# Shaping a nanobody against the NTR domain of sFRP2

The target is the NTR domain of mouse secreted frizzled-related protein 2: CEACKTKNEDDNDIMETLCKNDFALKIKVKEITYINRDTKIILETKSKTIYKLNGVSERDLKKSVLWLKDSLQCTCEEMNDINAPYLVMGQKQGGELVITSVKRWQKGQREFKRISRSIRKLQC

The starting binder is a 116-residue nanobody: QLQLVESGGGLVQAGGSLRLSCTASGSAVLMGWFRQGPGKEREFVAVIDLIEGKPYYVDSVKGRFTISRDNAKNTLYLQMNSLKSEDTAVYYCAAVDSRHIVWGYWGKGTRVTVSS

Folding the sequences together gives this model.
Amino acid sequence: CEACKTKNEDDNDIMETLCKNDFALKIKVKEITYINRDTKIILETKSKTIYKLNGVSERDLKKSVLWLKDSLQCTCEEMNDINAPYLVMGQKQGGELVITSVKRWQKGQREFKRISRSIRKLQC
Amino acid sequence: QLQLVESGGGLVQAGGSLRLSCTASGSAVLMGWFRQGPGKEREFVAVIDLIEGKPYYVDSVKGRFTISRDNAKNTLYLQMNSLKSEDTAVYYCAAVDSRHIVWGYWGKGTRVTVSS
Repeated sequence: CEACKTKNEDDNDIMETLCKNDFALKIKVKEITYINRDTKIILETKSKTIYKLNGVSERDLKKSVLWLKDSLQCTCEEMNDINAPYLVMGQKQGGELVITSVKRWQKGQREFKRISRSIRKLQC
Repeated sequence: QLQLVESGGGLVQAGGSLRLSCTASGSAVLMGWFRQGPGKEREFVAVIDLIEGKPYYVDSVKGRFTISRDNAKNTLYLQMNSLKSEDTAVYYCAAVDSRHIVWGYWGKGTRVTVSS
């Protein structure tokens, strides 16, 4: 999975990644289901923090479903604990919200401070 | 704490067959096989959904490998037929339980060597 291998080493990489995606969210997982080769992720209702939406309505987010495509064919050490919070970025594909980047959220980490600043300054 | 123990690896000639086994210490929702060849990253081989029993394979092994499960023995199998030298790798059993989102448990691996 490319979603689990995201490396945002500097501000330009972070901005490029943010600009390529339709949404950026801080989330917690409520429940998961495996369908075919994919993972359907159902989000906790009140734990979503919205950092970016582009072409993604709040009705789309109200469904509280994200997809991790081809997840059964790869490892994902970044997203292996159902109880942890995550920063996810992704795209709307065929009416579904598909994760393209995931990182385990860790408050106070230098990388996440850089990501948070880049989100606030985002100009695409 | 799910523990996975692989067995059945060994040396086999090209065109031959091997059957790998993986015994799990507890319940899983998915089990599968990955492999890592010399100097390569670990790659997916096959997975089976333990509720519906539907298998999925990487293209390079379709028609040659068969994944199956014996629920009574809590054991996952990988039947490998028509082996090729490119199948040489350490084969790892992997599993997901209800506390993980993607593969959370891994065995120590069993080595398969295919000689020409």

The site combines hydrophobic target residues, including I32, Y34, M79, I82 and Y86, with a loop running through L72. The nanobody's CDR3 loop lies across it, while framework residues F34, F44 and Y56 reach target Q73, C74, N36 and R37. Numbering is sequential along each chain and follows no antibody scheme.

All structures and binding changes here are computed by a model, not measured. Each candidate is built on the best design so far, called the template.

## CDR3 and the rim of the site

Candidate 1 combines K54L, Y56Q and R99F. In the template, K54 has no steady partner, Y56 rests against target N36 and R37, and R99 shares a backbone hydrogen bond with target I82. With these edits in place, the binder is predicted to bind more loosely. The model finds no reliable pose, so lost aromatic packing at 56 is only one possible cause.

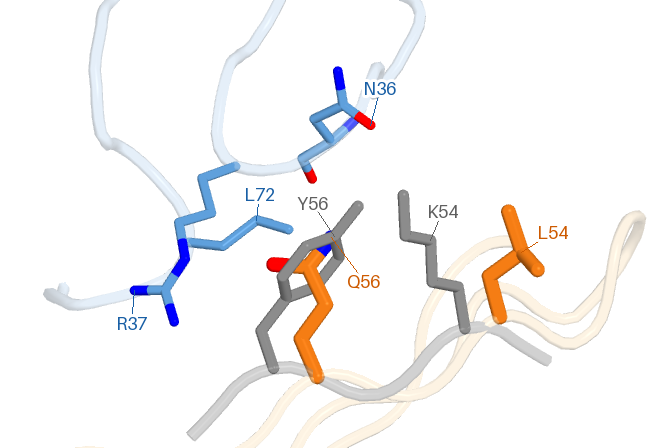
Y56Q and K54L beside target N36, R37 and L72, with old side chains gray, new ones orange and target residues blue. The close-ups each come from a single predicted structure, whose polar contacts are dashed; the text counts only contacts that most of the models share.

Candidate 2 carries V96I, S98R and H100N. V96 grazes target Y34 and S98 grazes target I82, while H100 has a backbone hydrogen bond to Y34 and leans on target N80. Predicted binding comes out about equal to the template's, so the template stays. I96 sits more fully against Y34 and N100 bonds to the N80 backbone, but packing around target L72 is reshuffled, and gains and losses may cancel.

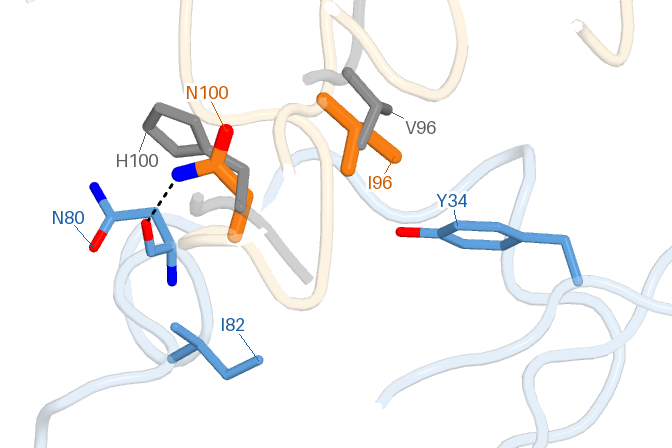
H100N and V96I with target Y34, N80 and I82.

Candidate 3 makes R99W and H100F, replacing the residues bonded to target I82 and Y34. The pair weakens predicted binding. No dependable pose emerges, though two bulky aromatics may fit poorly in this stretch of the loop.

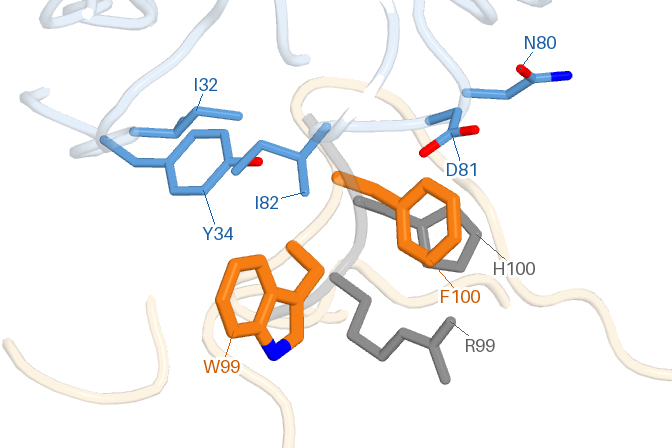
H100F and R99W with target I32, Y34, N80, D81 and I82.

Candidate 4 is H100N alone, replacing the histidine that meets target Y34 and N80. The predicted verdict is stabilizing, and this becomes the template. N100 trades the old contacts for a hydrogen bond to the N80 backbone, suggesting that a compact amide suits this polar spot.

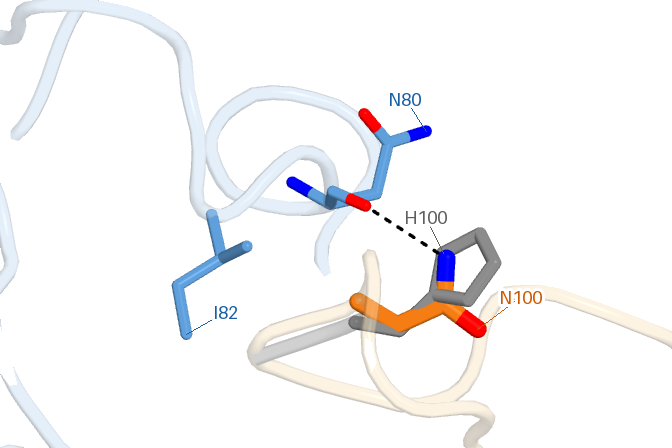
H100N with target N80 and I82.

Candidate 5 makes S98R, where serine only brushes target I82. Carrying it, the modelled complex appears as stable as the template. Arginine also just brushes I82, so its length seems to add little. The bond from N100 to target N80 disappears without evident cost, so that bond may not fully explain asparagine's benefit.

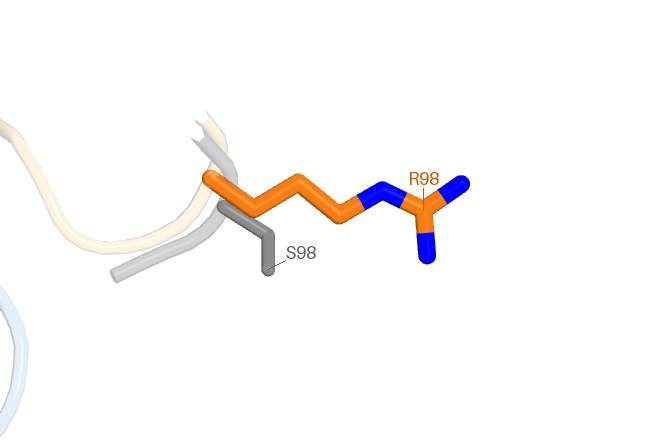
S98R, with no target residue close enough to draw.

## The hydrophobic patch around target M79

Candidate 6 pairs L30I with I101F. L30 touches target Y34 and L72. I101 nestles among target I32, M79, D81, I82 and Y86, with a backbone hydrogen bond to Y34. Once edited, the binder is predicted to hold the target far more loosely. There is no trustworthy pose. A rigid ring may crowd the patch, although L30I could contribute.

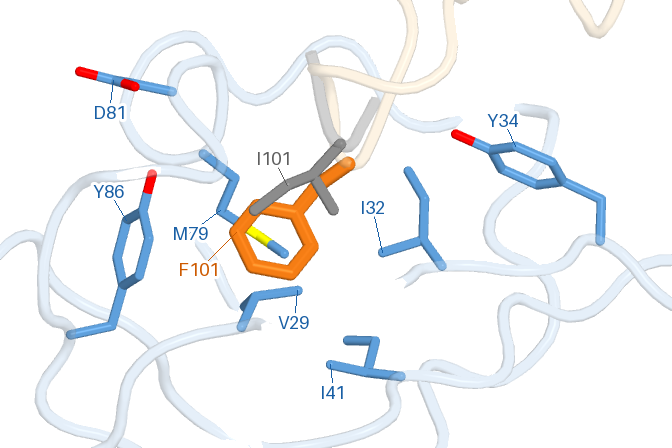
I101F with target V29, I32, Y34, I41, M79, D81 and Y86.

Candidate 7 combines V47Y and I101Y, changing a light contact with target L72 and the same nestled isoleucine. Computed binding comes out far weaker than the template's. Again the model cannot place the binder reliably. Tyrosine at 101 would bring bulk and a hydroxyl into mostly nonpolar surroundings, but neither edit is isolated.

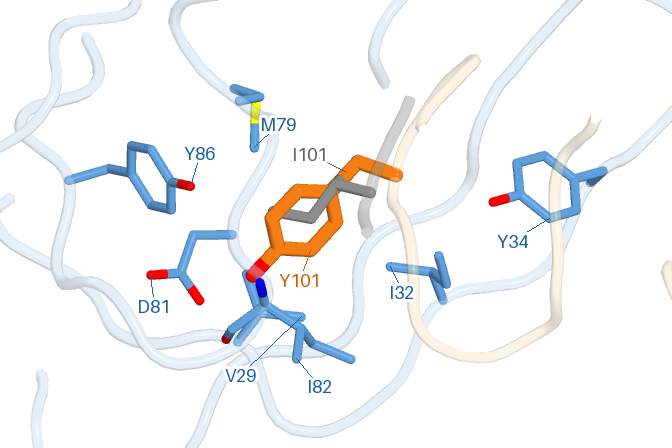
I101Y amid target residues including I32, M79, I82 and Y86.

Candidate 8 makes R99P, I101V and V102F. R99 bonds to target I82, I101 occupies the patch, and binder V102 touches target S71 and C76. The trio leaves predicted binding essentially unchanged. The pose shifts: P99 meets target V29, V101 meets target V29 and I41, and F102 reaches target L68, C74, C76, M79 and V102. New hydrophobic packing may offset the lost contacts.

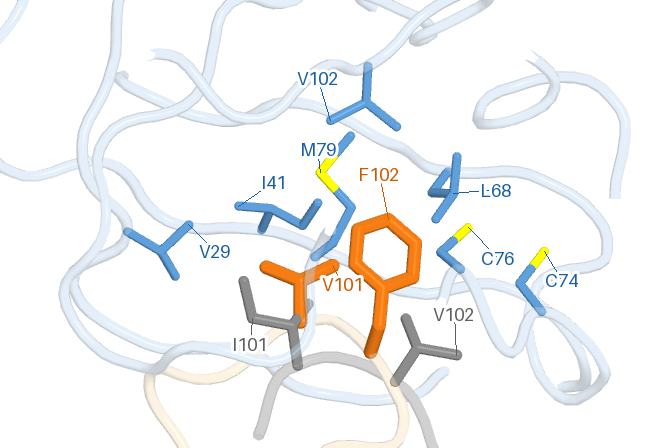
Binder edits I101V and V102F with target V29, I41, L68, C74, C76, M79 and V102.

## CDR2 and the contacts around target L72

Candidate 9 is L50F, at a CDR2 position with no steady target contact. The model judges it destabilizing for binding. F50 finds no partner either, while the hydrogen bonds to target I82 and N80 vanish and other contacts form. The effect is probably indirect, perhaps through loop positioning.

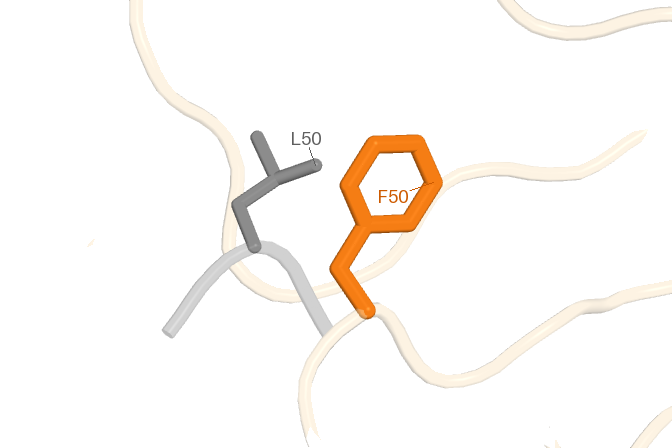
L50F, with no target residue near enough to show.

Candidate 10 brings D97G, R99T and W103P. D97 has no regular partner, R99 bonds to target I82, and W103 lies against target L72 and hydrogen-bonds to its backbone. The modelled complex appears more stable than the template, and all three edits carry forward. T99 keeps the backbone bond, P103 still touches L72, and binder F34 and F44 join it there. Glycine and proline may let the loop settle differently, though no single edit can be credited.

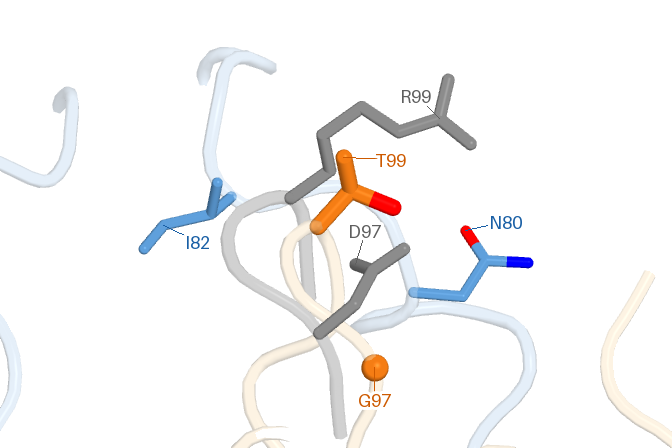
R99T and D97G with target N80 and I82.

Candidate 11 makes V102L and P103Y. Binder V102 now touches target C74 and M79, and P103 touches target L72. With both edits, the binder is expected to bind more tightly, and it becomes the template. L102 reaches target L68, S71 and M79 and pairs with the M79 backbone. Y103 rests on L72 and restores the hydrogen bond that proline cannot donate. Longer hydrophobic reach and added hydrogen bonding plausibly both help.

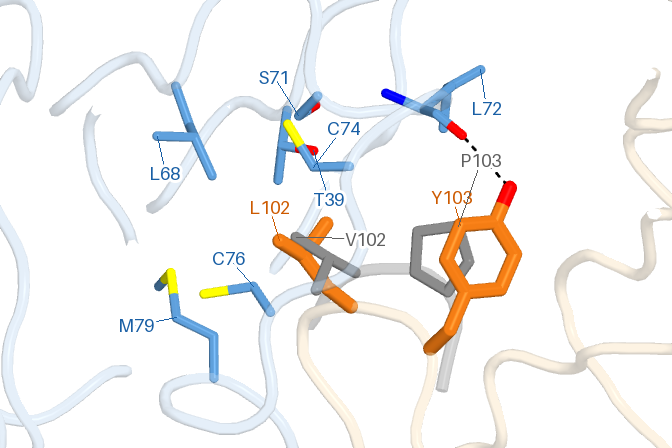
V102L and P103Y with target T39, L68, S71, L72, C74, C76 and M79.

## Between target I82 and Y34

Candidate 12 pairs K54D with T99V. K54 lacks a steady contact, and T99 bonds to the backbone of target I82. Predicted binding comes out level with the template's. D54 remains unengaged and V99 keeps the bond, as expected for a main-chain interaction that needs no hydroxyl.

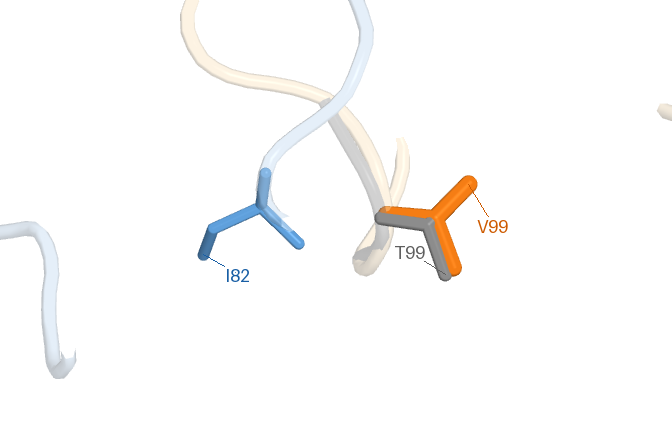
T99V with target I82.

Candidate 13 combines V29S, N100S and I101M. Binder V29 lies against target Y34, N100 bonds to target N80, and I101 fills the patch, with backbone bonds to target Y34 and M79. Together the edits greatly weaken predicted binding. S29 hardly reaches Y34, and S100 touches N80 without the hydrogen bond. M101 retains both backbone bonds and broad packing. Methionine's flexibility, the shortened side chains at 29 and 100, or both may be responsible.

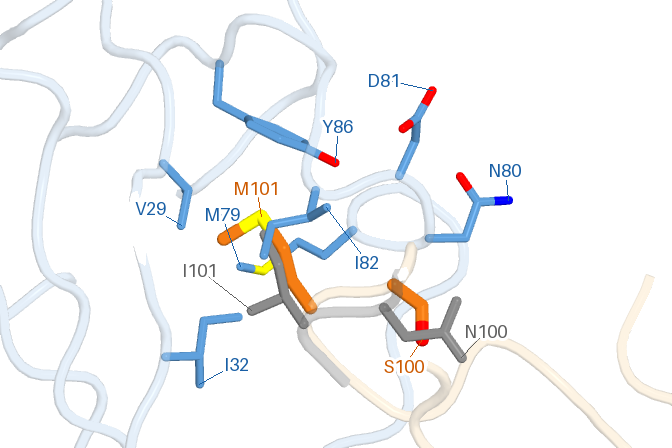
I101M and N100S amid target residues including I32, M79, N80, I82 and Y86.

Candidate 14 makes V29L and T99L, at positions contacting target Y34 and I82 respectively. The computed verdict is neutral. L29 keeps Y34 and L99 adds side-chain contact with I82, but binder I101 and L102 lose some packing, which may offset the gain.

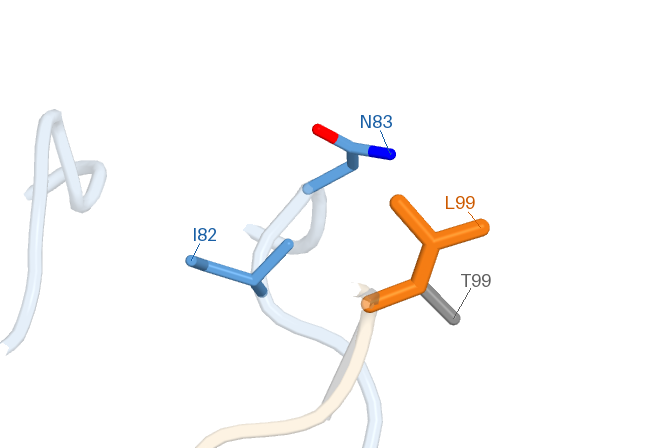
T99L with target I82 and N83.

Candidate 15 carries V96I, T99N and Y103F. V96 skims target Y34, T99 bonds to target I82, and Y103 both touches and bonds to target L72. The predicted complex appears as stable as the template. I96 closes on Y34 and N99 keeps the backbone bond, while F103 loses its hydrogen bond and only grazes target L72 and C74. New bonds from binder K54 and Y56 to target N36 may compensate.

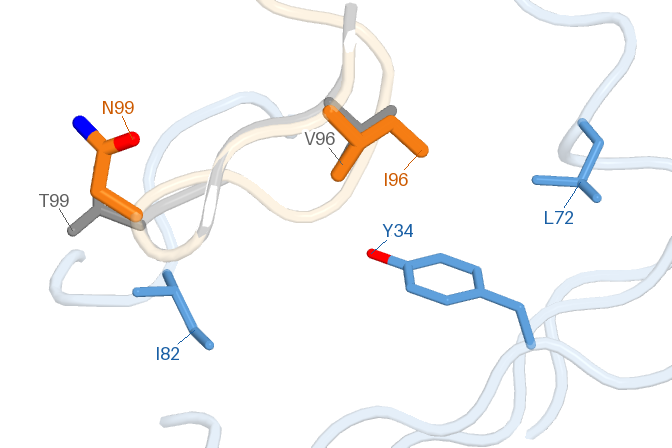
T99N and V96I with target Y34, L72 and I82.

Candidate 16 is I101V alone, trimming the residue that touches target I32, M79, D81, I82 and Y86. With this edit, the binder is predicted to bind as before. Valine gives up D81 and Y86 but keeps the rest, along with both backbone bonds. A smaller beta-branched side chain seems sufficient.

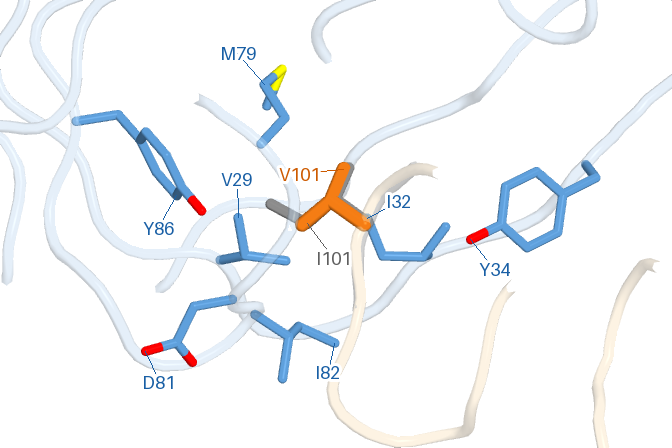
I101V with target V29, I32, Y34, M79, D81, I82 and Y86.

Candidate 17 pairs I101F with Y103W, changing the isoleucine in the patch and the tyrosine on target L72. Modelled binding comes out far weaker than the template's. F101 still contacts the patch but loses the backbone bond to target M79, and W103 bonds to L72 without resting on it. Since earlier templates accommodate W103, the ring at 101 is the likelier cause, perhaps by displacing the loop.

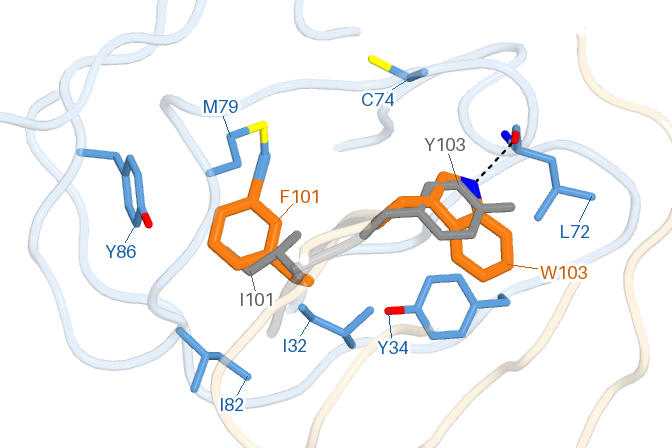
I101F and Y103W with target I32, Y34, L72, C74, M79, I82 and Y86.

Candidate 18 is D49N, removing a charge that has no steady target partner. The edit leaves predicted binding about the same. N49 only brushes target Y34, and contacts elsewhere are both gained and lost, suggesting that this charge matters little.

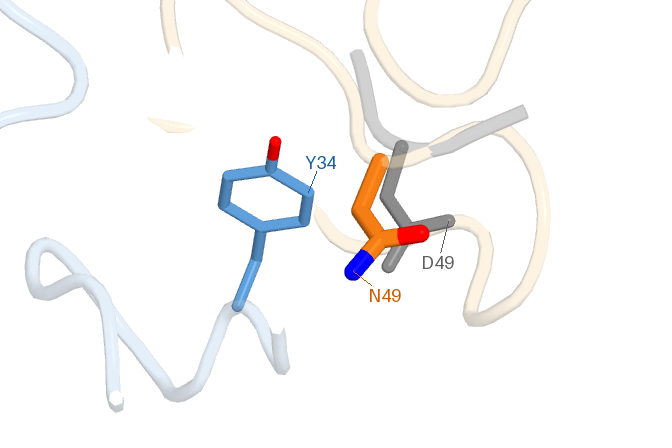
D49N with target Y34.

## The whole interface

The best design is candidate 11, which differs from the start by D97G, R99T, H100N, V102L and W103Y. It is predicted to bind far better than the starting nanobody, with moderate confidence in the modelled interface.

Its sequence is: QLQLVESGGGLVQAGGSLRLSCTASGSAVLMGWFRQGPGKEREFVAVIDLIEGKPYYVDSVKGRFTISRDNAKNTLYLQMNSLKSEDTAVYYCAAVGSTNILYGYWGKGTRVTVSS

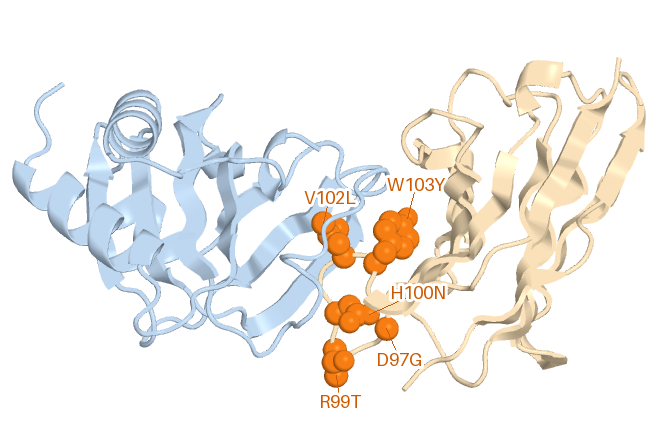
The final complex, with the target pale blue, the binder pale orange and side chains that differ from the start as orange spheres.

The predictions favor an interface carried by binder positions 99 to 103. At its center, 101 suits isoleucine or valine against target I32, M79 and I82. Asparagine is favored at 100, beside the backbone of target N80. Leucine at 102 and tyrosine at 103 are favored as a pair, combining packing with hydrogen bonds to the backbones of target M79 and L72. Position 99 works through its main chain and accepts threonine, valine, leucine or asparagine. Around this core, binder V29 and L30 cover target Y34, and the framework aromatics F34, F44 and Y56 line the rim.

The predictions argue most strongly against phenylalanine, tyrosine or methionine at 101, although each appears only alongside other edits. They also disfavor paired bulky aromatics at 99 and 100, the combination of K54L, Y56Q and R99F, and phenylalanine at 50, even though that position has no steady contact with the target.